Shaping a minibinder against a Chloroflexota acylphosphatase

The target is an acylphosphatase from Chloroflexota, or possibly one domain of that protein. Its sequence is: MTPNSELAAVRAVVQGRVQGVFFRASVCWRARELALSGYVRNLPGGEAVEVRAEGERNRLEQLVNYLHKGPPAARVKRVETDWSGHTGEYTGFNIRY

The binder is a 63-residue miniprotein that begins as: QEEDDDDDESAEGLMKFLKHMKKEGSYSEKKASRLVKELMKHKNFSRAEQRRVFRFLKRLYNQ

The predicted pose of the binder on its target:
């Protein structure tokens, strides 16, 4: 079987002042604009957000680049990414509470 | 006191967010309104706050 080389998945953990600043909303906005699927959620401890996204590799890279910036009230310290193969398990892109 | 509710944003914060996102992209008023409704569904905005946010959104897209 040939893997799907143009489609990918990424998991990103964004650390910093990223909760209570509309970070999840901004990620959802951008991911929907890029036609990506997945989710964004706050992680316990108040200093991190998890993003899981799937779609075209180029668009995923644009989303990851945005994660280093975030909305204006955010202060992103680091973004850790893990790339993997596309699974197709998500419908749309949503905020998870 | 629960951590998940620490992400509740004020109406002023939401309006600043909308101004920023409109400046940064080409999101339509319809798409922006839809996301705002989703966000307010999970927050305890007063009727006055909701009116202020939607009035601001209308002005933002009519300028």
């Amino acid at each position: 079987m040939t893997p799907n080389s143009e489609l990918a998945a990424v998991r990103a953990v964004v650390q910093g002042r990223v909760q209570g600043v509309f970070f999840r909303a901004s990620v959802c906005w951008r991911a929907r604009e890029l036609a990506l699927s997945g989710y964004v959620r706050n992680l316990p401890g108040g200093e991190a957000v998890e993003v899981r996204a799937e779609g075209e590799r180029n668009r995923l890279e644009q989303l990851v680049n945005y994660l280093h910036k975030g909305p204006p009230a955010a202060r992103v310290k680091r973004v850790e990414t893990d790339w993997s193969g596309h699974t197709g398990e998500y419908t749309g892109f949503n905020i998870r509470y | 006191q629960e951590e998940d509710d620490d992400d509740d944003e004020s109406a002023e914060g939401l309006m600043k967010f909308l101004k920023h996102m409109k400046k940064e992209g080409s999101y339509s008023e319809k798409k922006a309104s839809r996301l705002v409704k989703e966000l307010m569904k999970h927050k305890n905005f007063s009727r006055a706050e909701q009116r202020r946010v939607f009035r601001f959104l209308k002005r933002l897209y009519n300028q």

The site centers on a target helix bearing A25, S26, C28, W29, R32 and E33. Nearby lie loops carrying G20, F22, P71, P72 and Y97, and a helix carrying Y66. The starting binder meets this surface with two helices and adjoining loops. All structures and binding effects described here are computational predictions, and none has been measured.

Each step makes one or more swaps in the binder and is compared with the parent sequence, the best design up to that point.

In which direction does Y27→F push predicted binding? Nowhere; it stays about level. Binder Y27, in the loop between the helices, rests against target W29 and E33, and phenylalanine does the same. The hydroxyl therefore seems dispensable in this setting. The starting design remains the parent sequence.

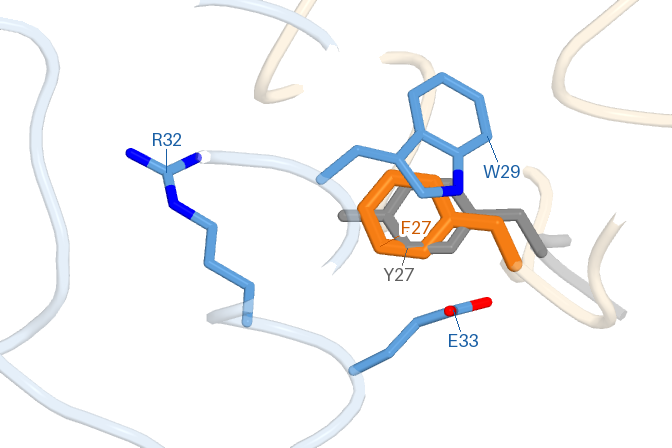
Y27→F beside target W29, R32 and E33, with the old side chain in gray, the new one in orange and target residues in blue. Each close-up shows one of several predicted models, with close polar atoms joined by dashes; the text follows the consensus of the predictions, so the two can differ.

How do L14→S and L35→V together change predicted affinity? They probably leave it unchanged. In the first helix, serine gives up leucine's contact with target F22, while in the second, valine still reaches target W29. The binder shifts and loses its E38 salt bridge to target R32, but binder E9 pairs with that arginine and binder D6 hydrogen-bonds to the target F22 backbone. These gains may offset the losses. Neither swap is kept.

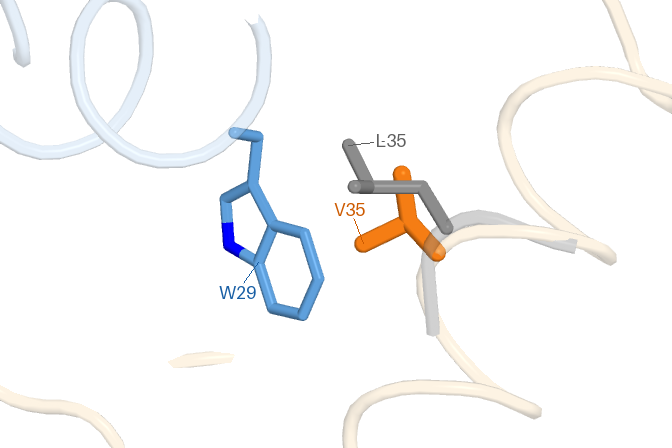
L35→V near target W29, with the old binder laid onto the new pose.

Is the variant with E9→Q, E24→L, A32→V and L39→Q predicted to bind worse than the parent sequence? Yes, worse, and it has no reliable docked position. Originally, binder E9 lies on target F22, A32 on target W29 and L39 on target A25, while binder E24 forms salt bridges with target R30 and K69. Losing those charge pairs or making a greasy contact polar could hurt, but the effects cannot be separated. The set is dropped.

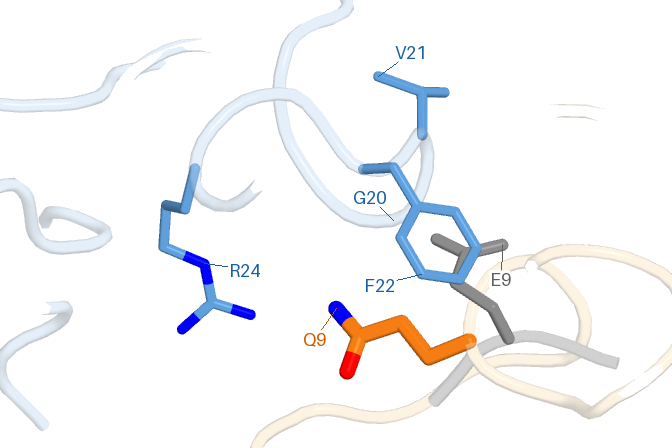
E9→Q with target G20, V21, F22 and R24.

Which way do L18→V and L39→F move modelled binding? Neither way to speak of. Binder L18, in the first helix, only grazes target W29, and the valine settles against it. In the second helix, position 39 trades target A25 for target F22. One set of nonpolar contacts seems to have replaced a similar one, and the parent sequence stands.

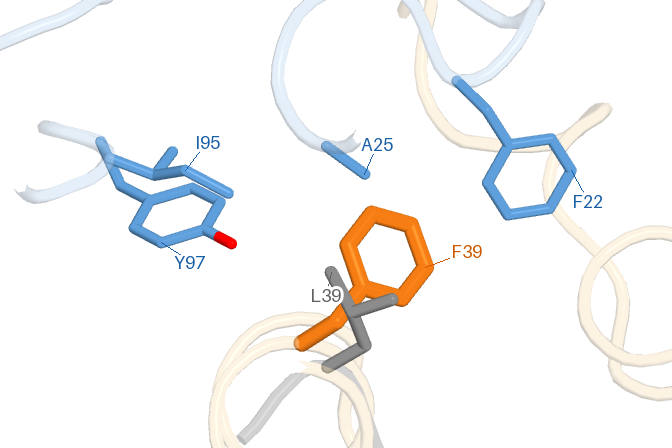
L39→F among target F22, A25, I95 and Y97.

What do E9→K, L14→R, L18→F and L35→Q do to expected affinity? They probably lower it. Binder E9 and L14 had rested on target F22, with binder L35 on target W29 and L18 at its edge. The variant cannot be placed with confidence. Putting charged or polar groups where leucines covered aromatic rings is a plausible cost, though no single swap can be blamed. All are discarded.

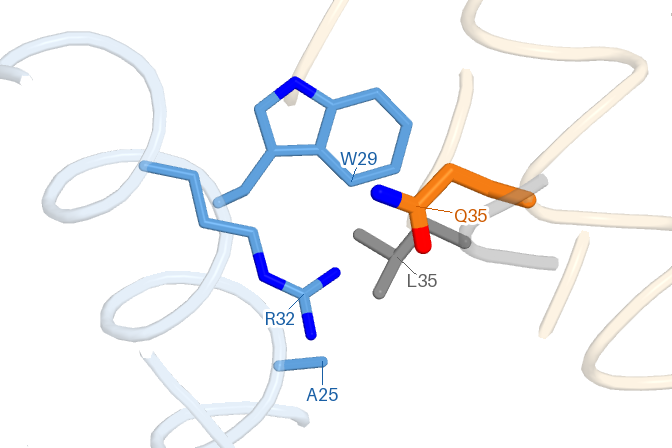
L35→Q with target A25, W29 and R32.

Is L35→V on its own predicted to bind worse than the parent sequence? Yes, and no convincing complex emerges. Valine is shorter than leucine and may cover target W29 less well. The same swap was tolerated alongside L14→S, in a shifted pose, so its cost evidently depends on context. Leucine stays.

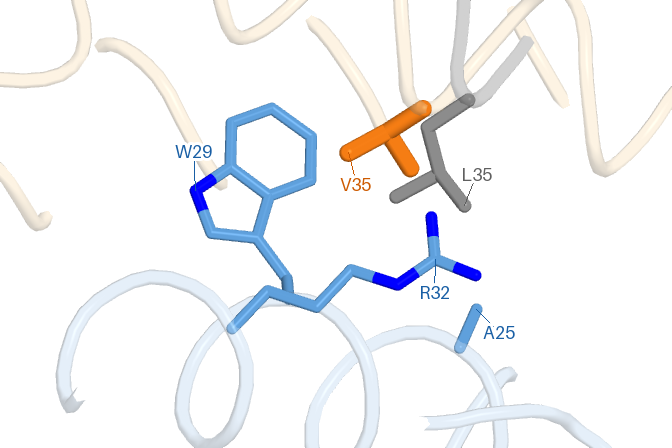
L35→V with target A25, W29 and R32.

In which direction does L35→I push computed binding? Downward, again without a dependable pose. Isoleucine matches leucine in size and is also greasy, but like valine it branches next to the backbone. That shape may suit the helix, or the approach to target W29, less well. The swap is dropped.

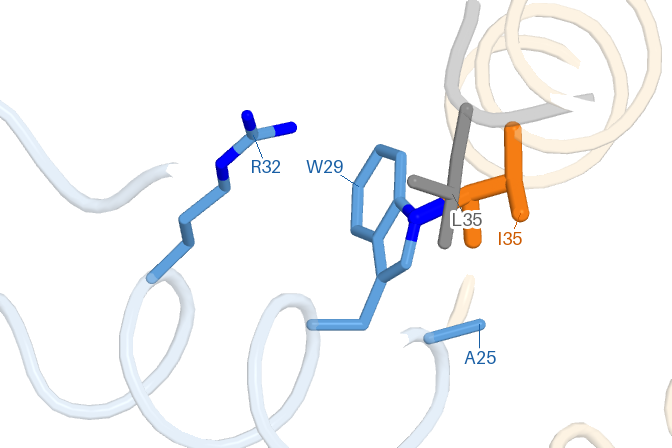
L35→I with target A25, W29 and R32.

How does D7→L change predicted affinity? It probably leaves it where it was. Binder D7, in the acidic opening loop, touches target G20, whereas leucine finds no lasting partner. Elsewhere, binder D6 gains a salt bridge to target R24, and binder S26 and Y27 gain hydrogen bonds to the target helix. The opening loop appears adaptable, and the parent sequence is unchanged.

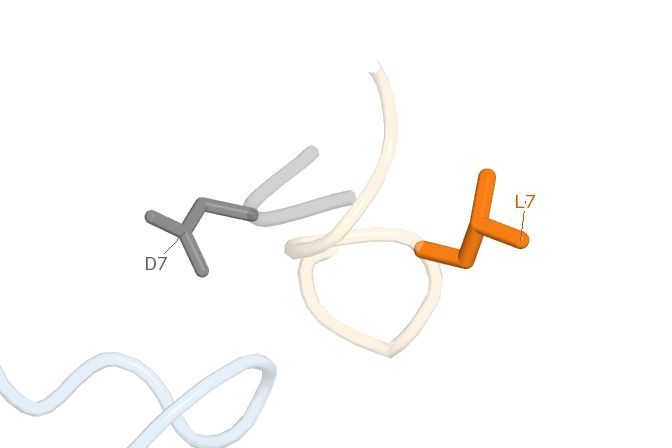
D7→L, with the old binder laid onto the new pose and no target residue close enough to draw.

Is the G13→R variant expected to bind worse than the parent sequence? No, better. Glycine in the first helix only brushes target F22, and arginine brushes target G20 and F22, which hardly explains the gain. The pose shifts, bringing binder Y27 against target R32 and letting the binder S26 backbone hydrogen-bond to target E33. Replacing flexible glycine may also steady the helix. This variant becomes the parent sequence.

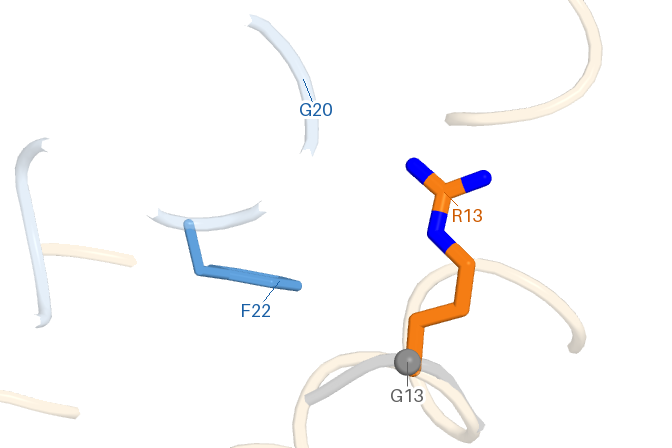
G13→R near target G20 and F22.

Where does A32→V send predicted binding? Downward, leaving the binder's placement uncertain. Binder A32, in the second helix, sits against target W29. Valine's extra bulk may be awkward among this parent's side chains, but there is no trustworthy structure to confirm that. The parent sequence keeps alanine.

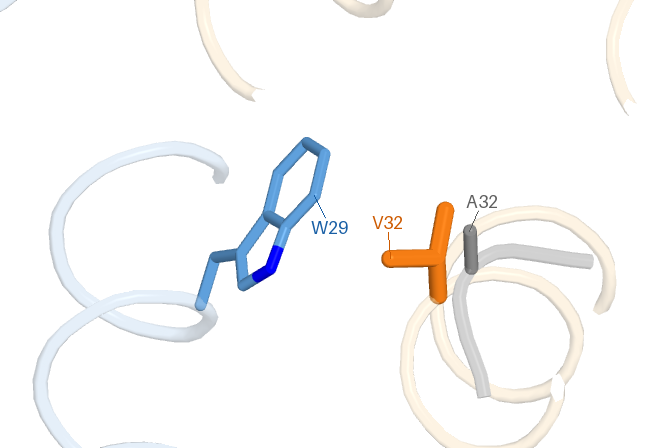
A32→V beside target W29.

How do F17→I and Y27→F affect modelled affinity? They probably lower it a great deal, and no credible pose remains. Binder F17, in the first helix, spreads over target F22, A25 and S26, while binder Y27 meets target W29, R32 and E33. Since Y27→F was harmless in the starting design, suspicion falls on losing the ring at 17, though this step does not isolate it. Neither is retained.

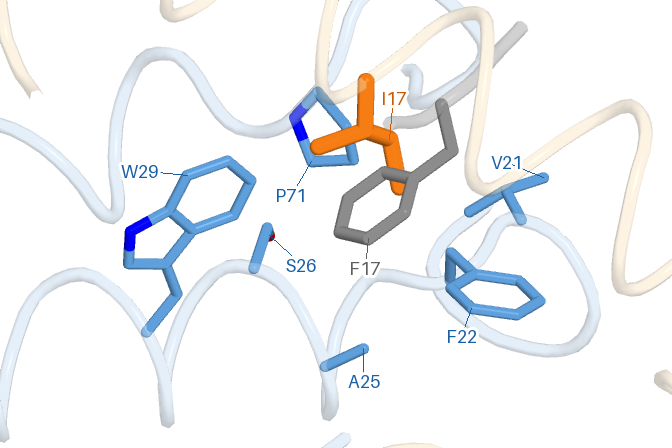
F17→I among target V21, F22, A25, S26, W29 and P71.

Is the variant with A32→D and L39→Q predicted to bind worse than the parent sequence? Yes, far worse, with no reliable docking. Binder A32 and L39 make nonpolar contacts with target W29 and A25, respectively. Burying a charge and an amide there would mean stripping away their water, probably with little in return. Both swaps are dropped.

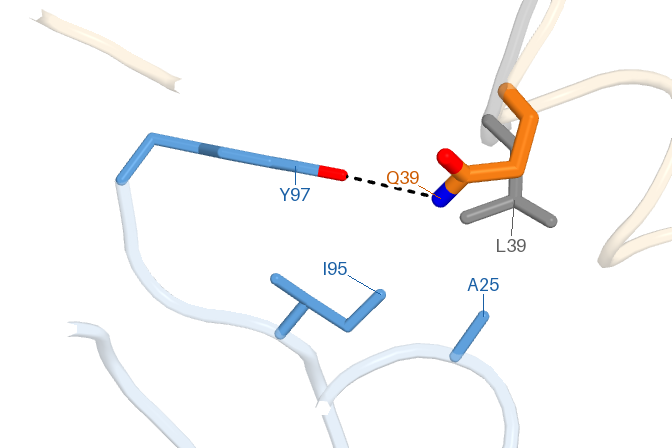
L39→Q with target A25, I95 and Y97.

In which direction does F17→L push expected binding? Downward, and the pose becomes uncertain. Leucine keeps the position greasy but lacks the broad, flat face that phenylalanine lays across target F22, A25 and S26. Together with the isoleucine variant, this suggests that the patch prefers an aromatic ring. Binder F17 stays.

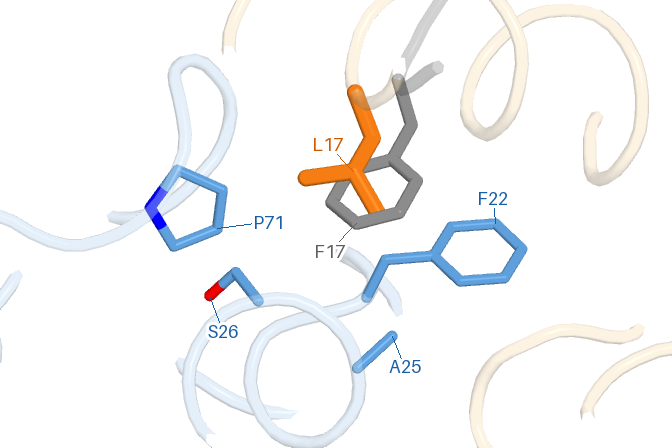
F17→L with target F22, A25, S26 and P71.

How do R13→Y, L18→I, H20→K and K22→I change predicted affinity? They probably lower it sharply. All lie in the first helix, where binder R13 skims target G20 and F22, L18 rests on target W29, H20 meets target P72, and K22 grazes target W29. The variant has no trustworthy pose, so the old contacts cannot show which loss matters. None is carried forward.

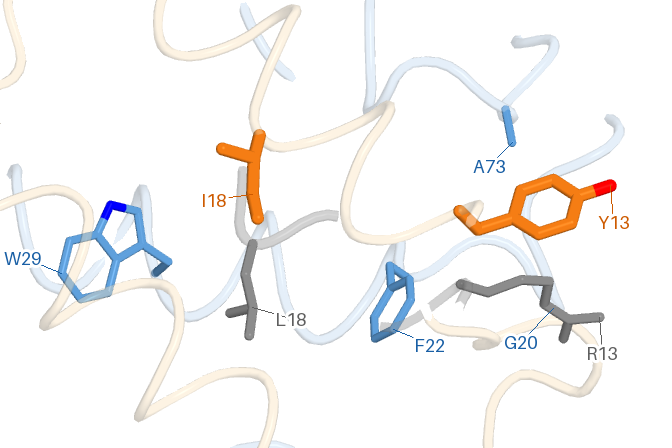
R13→Y and L18→I with target G20, F22, W29 and A73.

Is the L35→F variant computed to bind worse than the parent sequence? No, it is better. Leucine lies against target W29, while phenylalanine keeps that contact and extends to target A25 and C28. The binder shifts, and its Y27 leaves target R32. A broad ring seems to fill this nonpolar stretch better than leucine or the valine, isoleucine and glutamine tried earlier. F35 joins the parent sequence.

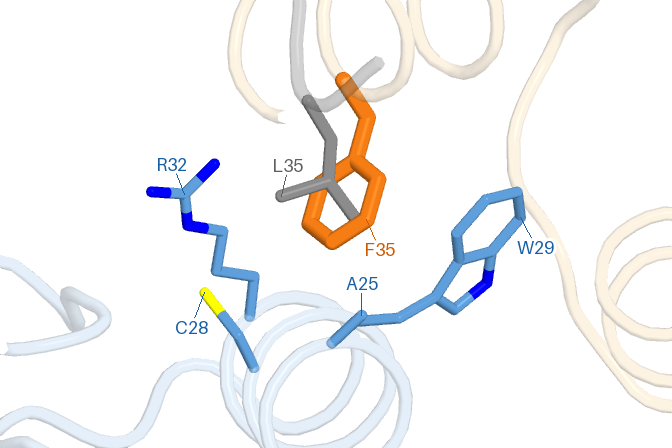
L35→F against target A25, C28, W29 and R32.

Which way do M21→L and Y27→K push predicted binding? Steeply downward, with no convincing complex. Binder M21, in the first helix, lies against target S26, W29 and R30. Binder Y27 rests on target W29 and E33 and hydrogen-bonds to the W29 backbone. Lysine would remove that ring and bring positive charge near target arginines, a possible cause that this pairing cannot establish. The pair is discarded.

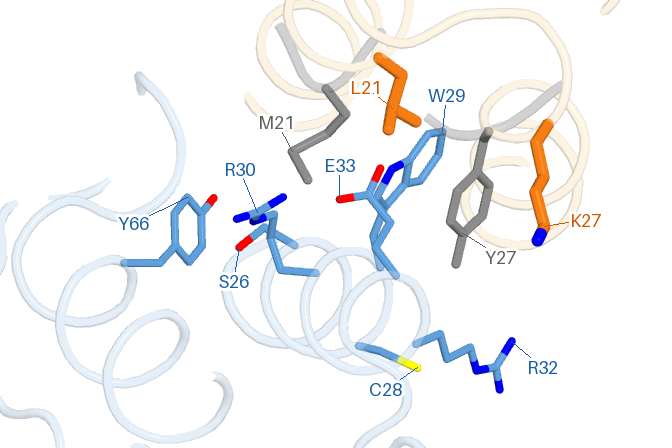
M21→L and Y27→K with target S26, C28, W29, R30, R32, E33 and Y66, the variant laid onto the earlier design's pose.

What do H20→W and A32→V do to expected affinity? They probably raise it. Histidine touches target P72, whereas tryptophan spans target S26, Y66, P71 and P72, and proline rings make good partners for an aromatic face. Valine keeps alanine's contact with target W29. As the pose shifts, binder R13 settles on target F22, binder F17 and L18 leave target W29, and binder M21 leaves target S26. Tryptophan is the likelier source of the gain, since A32→V alone fared worse, but that was in an earlier parent. Both enter the parent sequence.

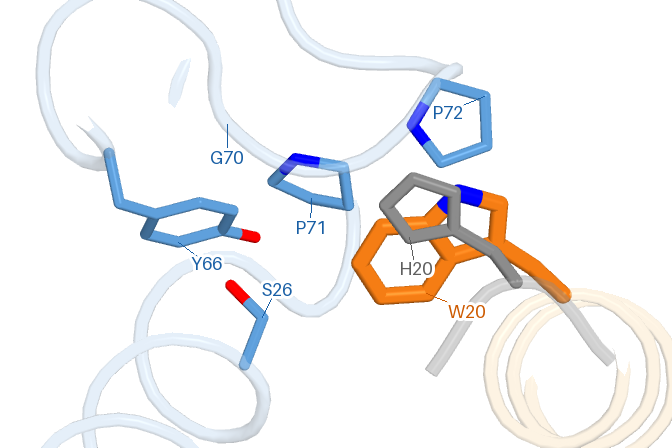
H20→W among target S26, Y66, G70, P71 and P72.

Is the variant with E2→P, M21→L, S26→A and V36→A predicted to bind worse than the parent sequence? No, better. Binder positions 2 and 36 make no lasting target contact before or after. Leucine keeps methionine's contact with target W29, and the alanine at binder loop position 26 gains one that serine lacked. The pose moves, and binder Y27 leaves target W29 and E33. Snugger nonpolar cover of that tryptophan may help, though no swap is isolated. M21→L is evidently acceptable in this company, and the whole set is kept.

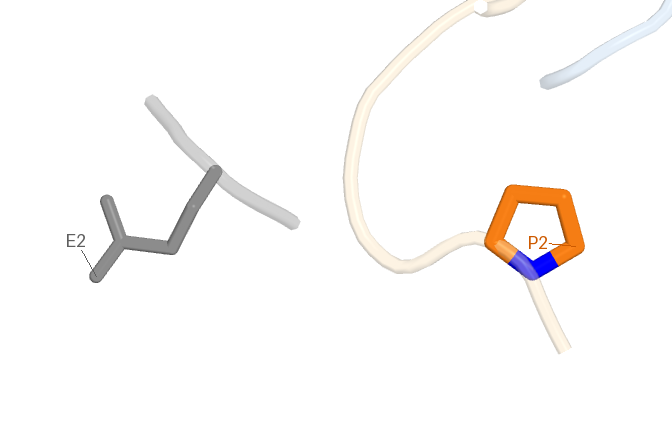
E2→P, with the old binder laid onto the new pose and no target residue near enough to draw.

This last variant is the best overall, with a confidently modelled interface and predicted binding far better than at the start. It carries E2→P, G13→R, H20→W, M21→L, S26→A, A32→V, L35→F and V36→A, giving: QPEDDDDDESAERLMKFLKWLKKEGAYSEKKVSRFAKELMKHKNFSRAEQRRVFRFLKRLYNQ

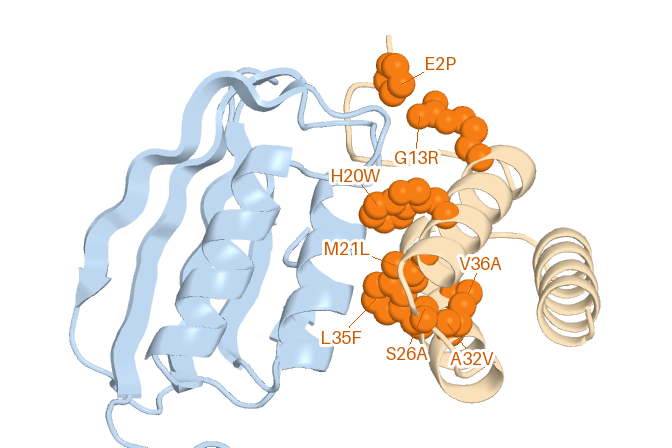
The final complex, with the target in pale blue, the binder in pale orange and side chains that differ from the start as orange spheres.

What, then, does this target want from a binder? The predictions favor aromatic side chains at binder positions 17, 20 and 35. F17 covers target F22, A25 and S26, W20 reaches target Y66, P71 and P72, and F35 lies across target A25, C28 and W29. Smaller nonpolar residues complete the core, with binder L21, A26 and V32 around target W29, L14 on target F22 and L39 on target A25.

Polar groups suit the rim. Binder R13, favored over glycine, ends up hydrogen-bonding to the target G20 backbone, while binder K31 and E38 pair with target E33 and R32. Binder K43 sits near the like charge of target R24, an untested possible weakness.

The predictions argue against aliphatic replacements at 17, lone swaps to valine or isoleucine at 35, and combinations that put polar or charged groups at 32 or 39. Swaps such as A32→V and M21→L appear in both stronger and weaker predicted binders, so they are best judged together with their neighbors.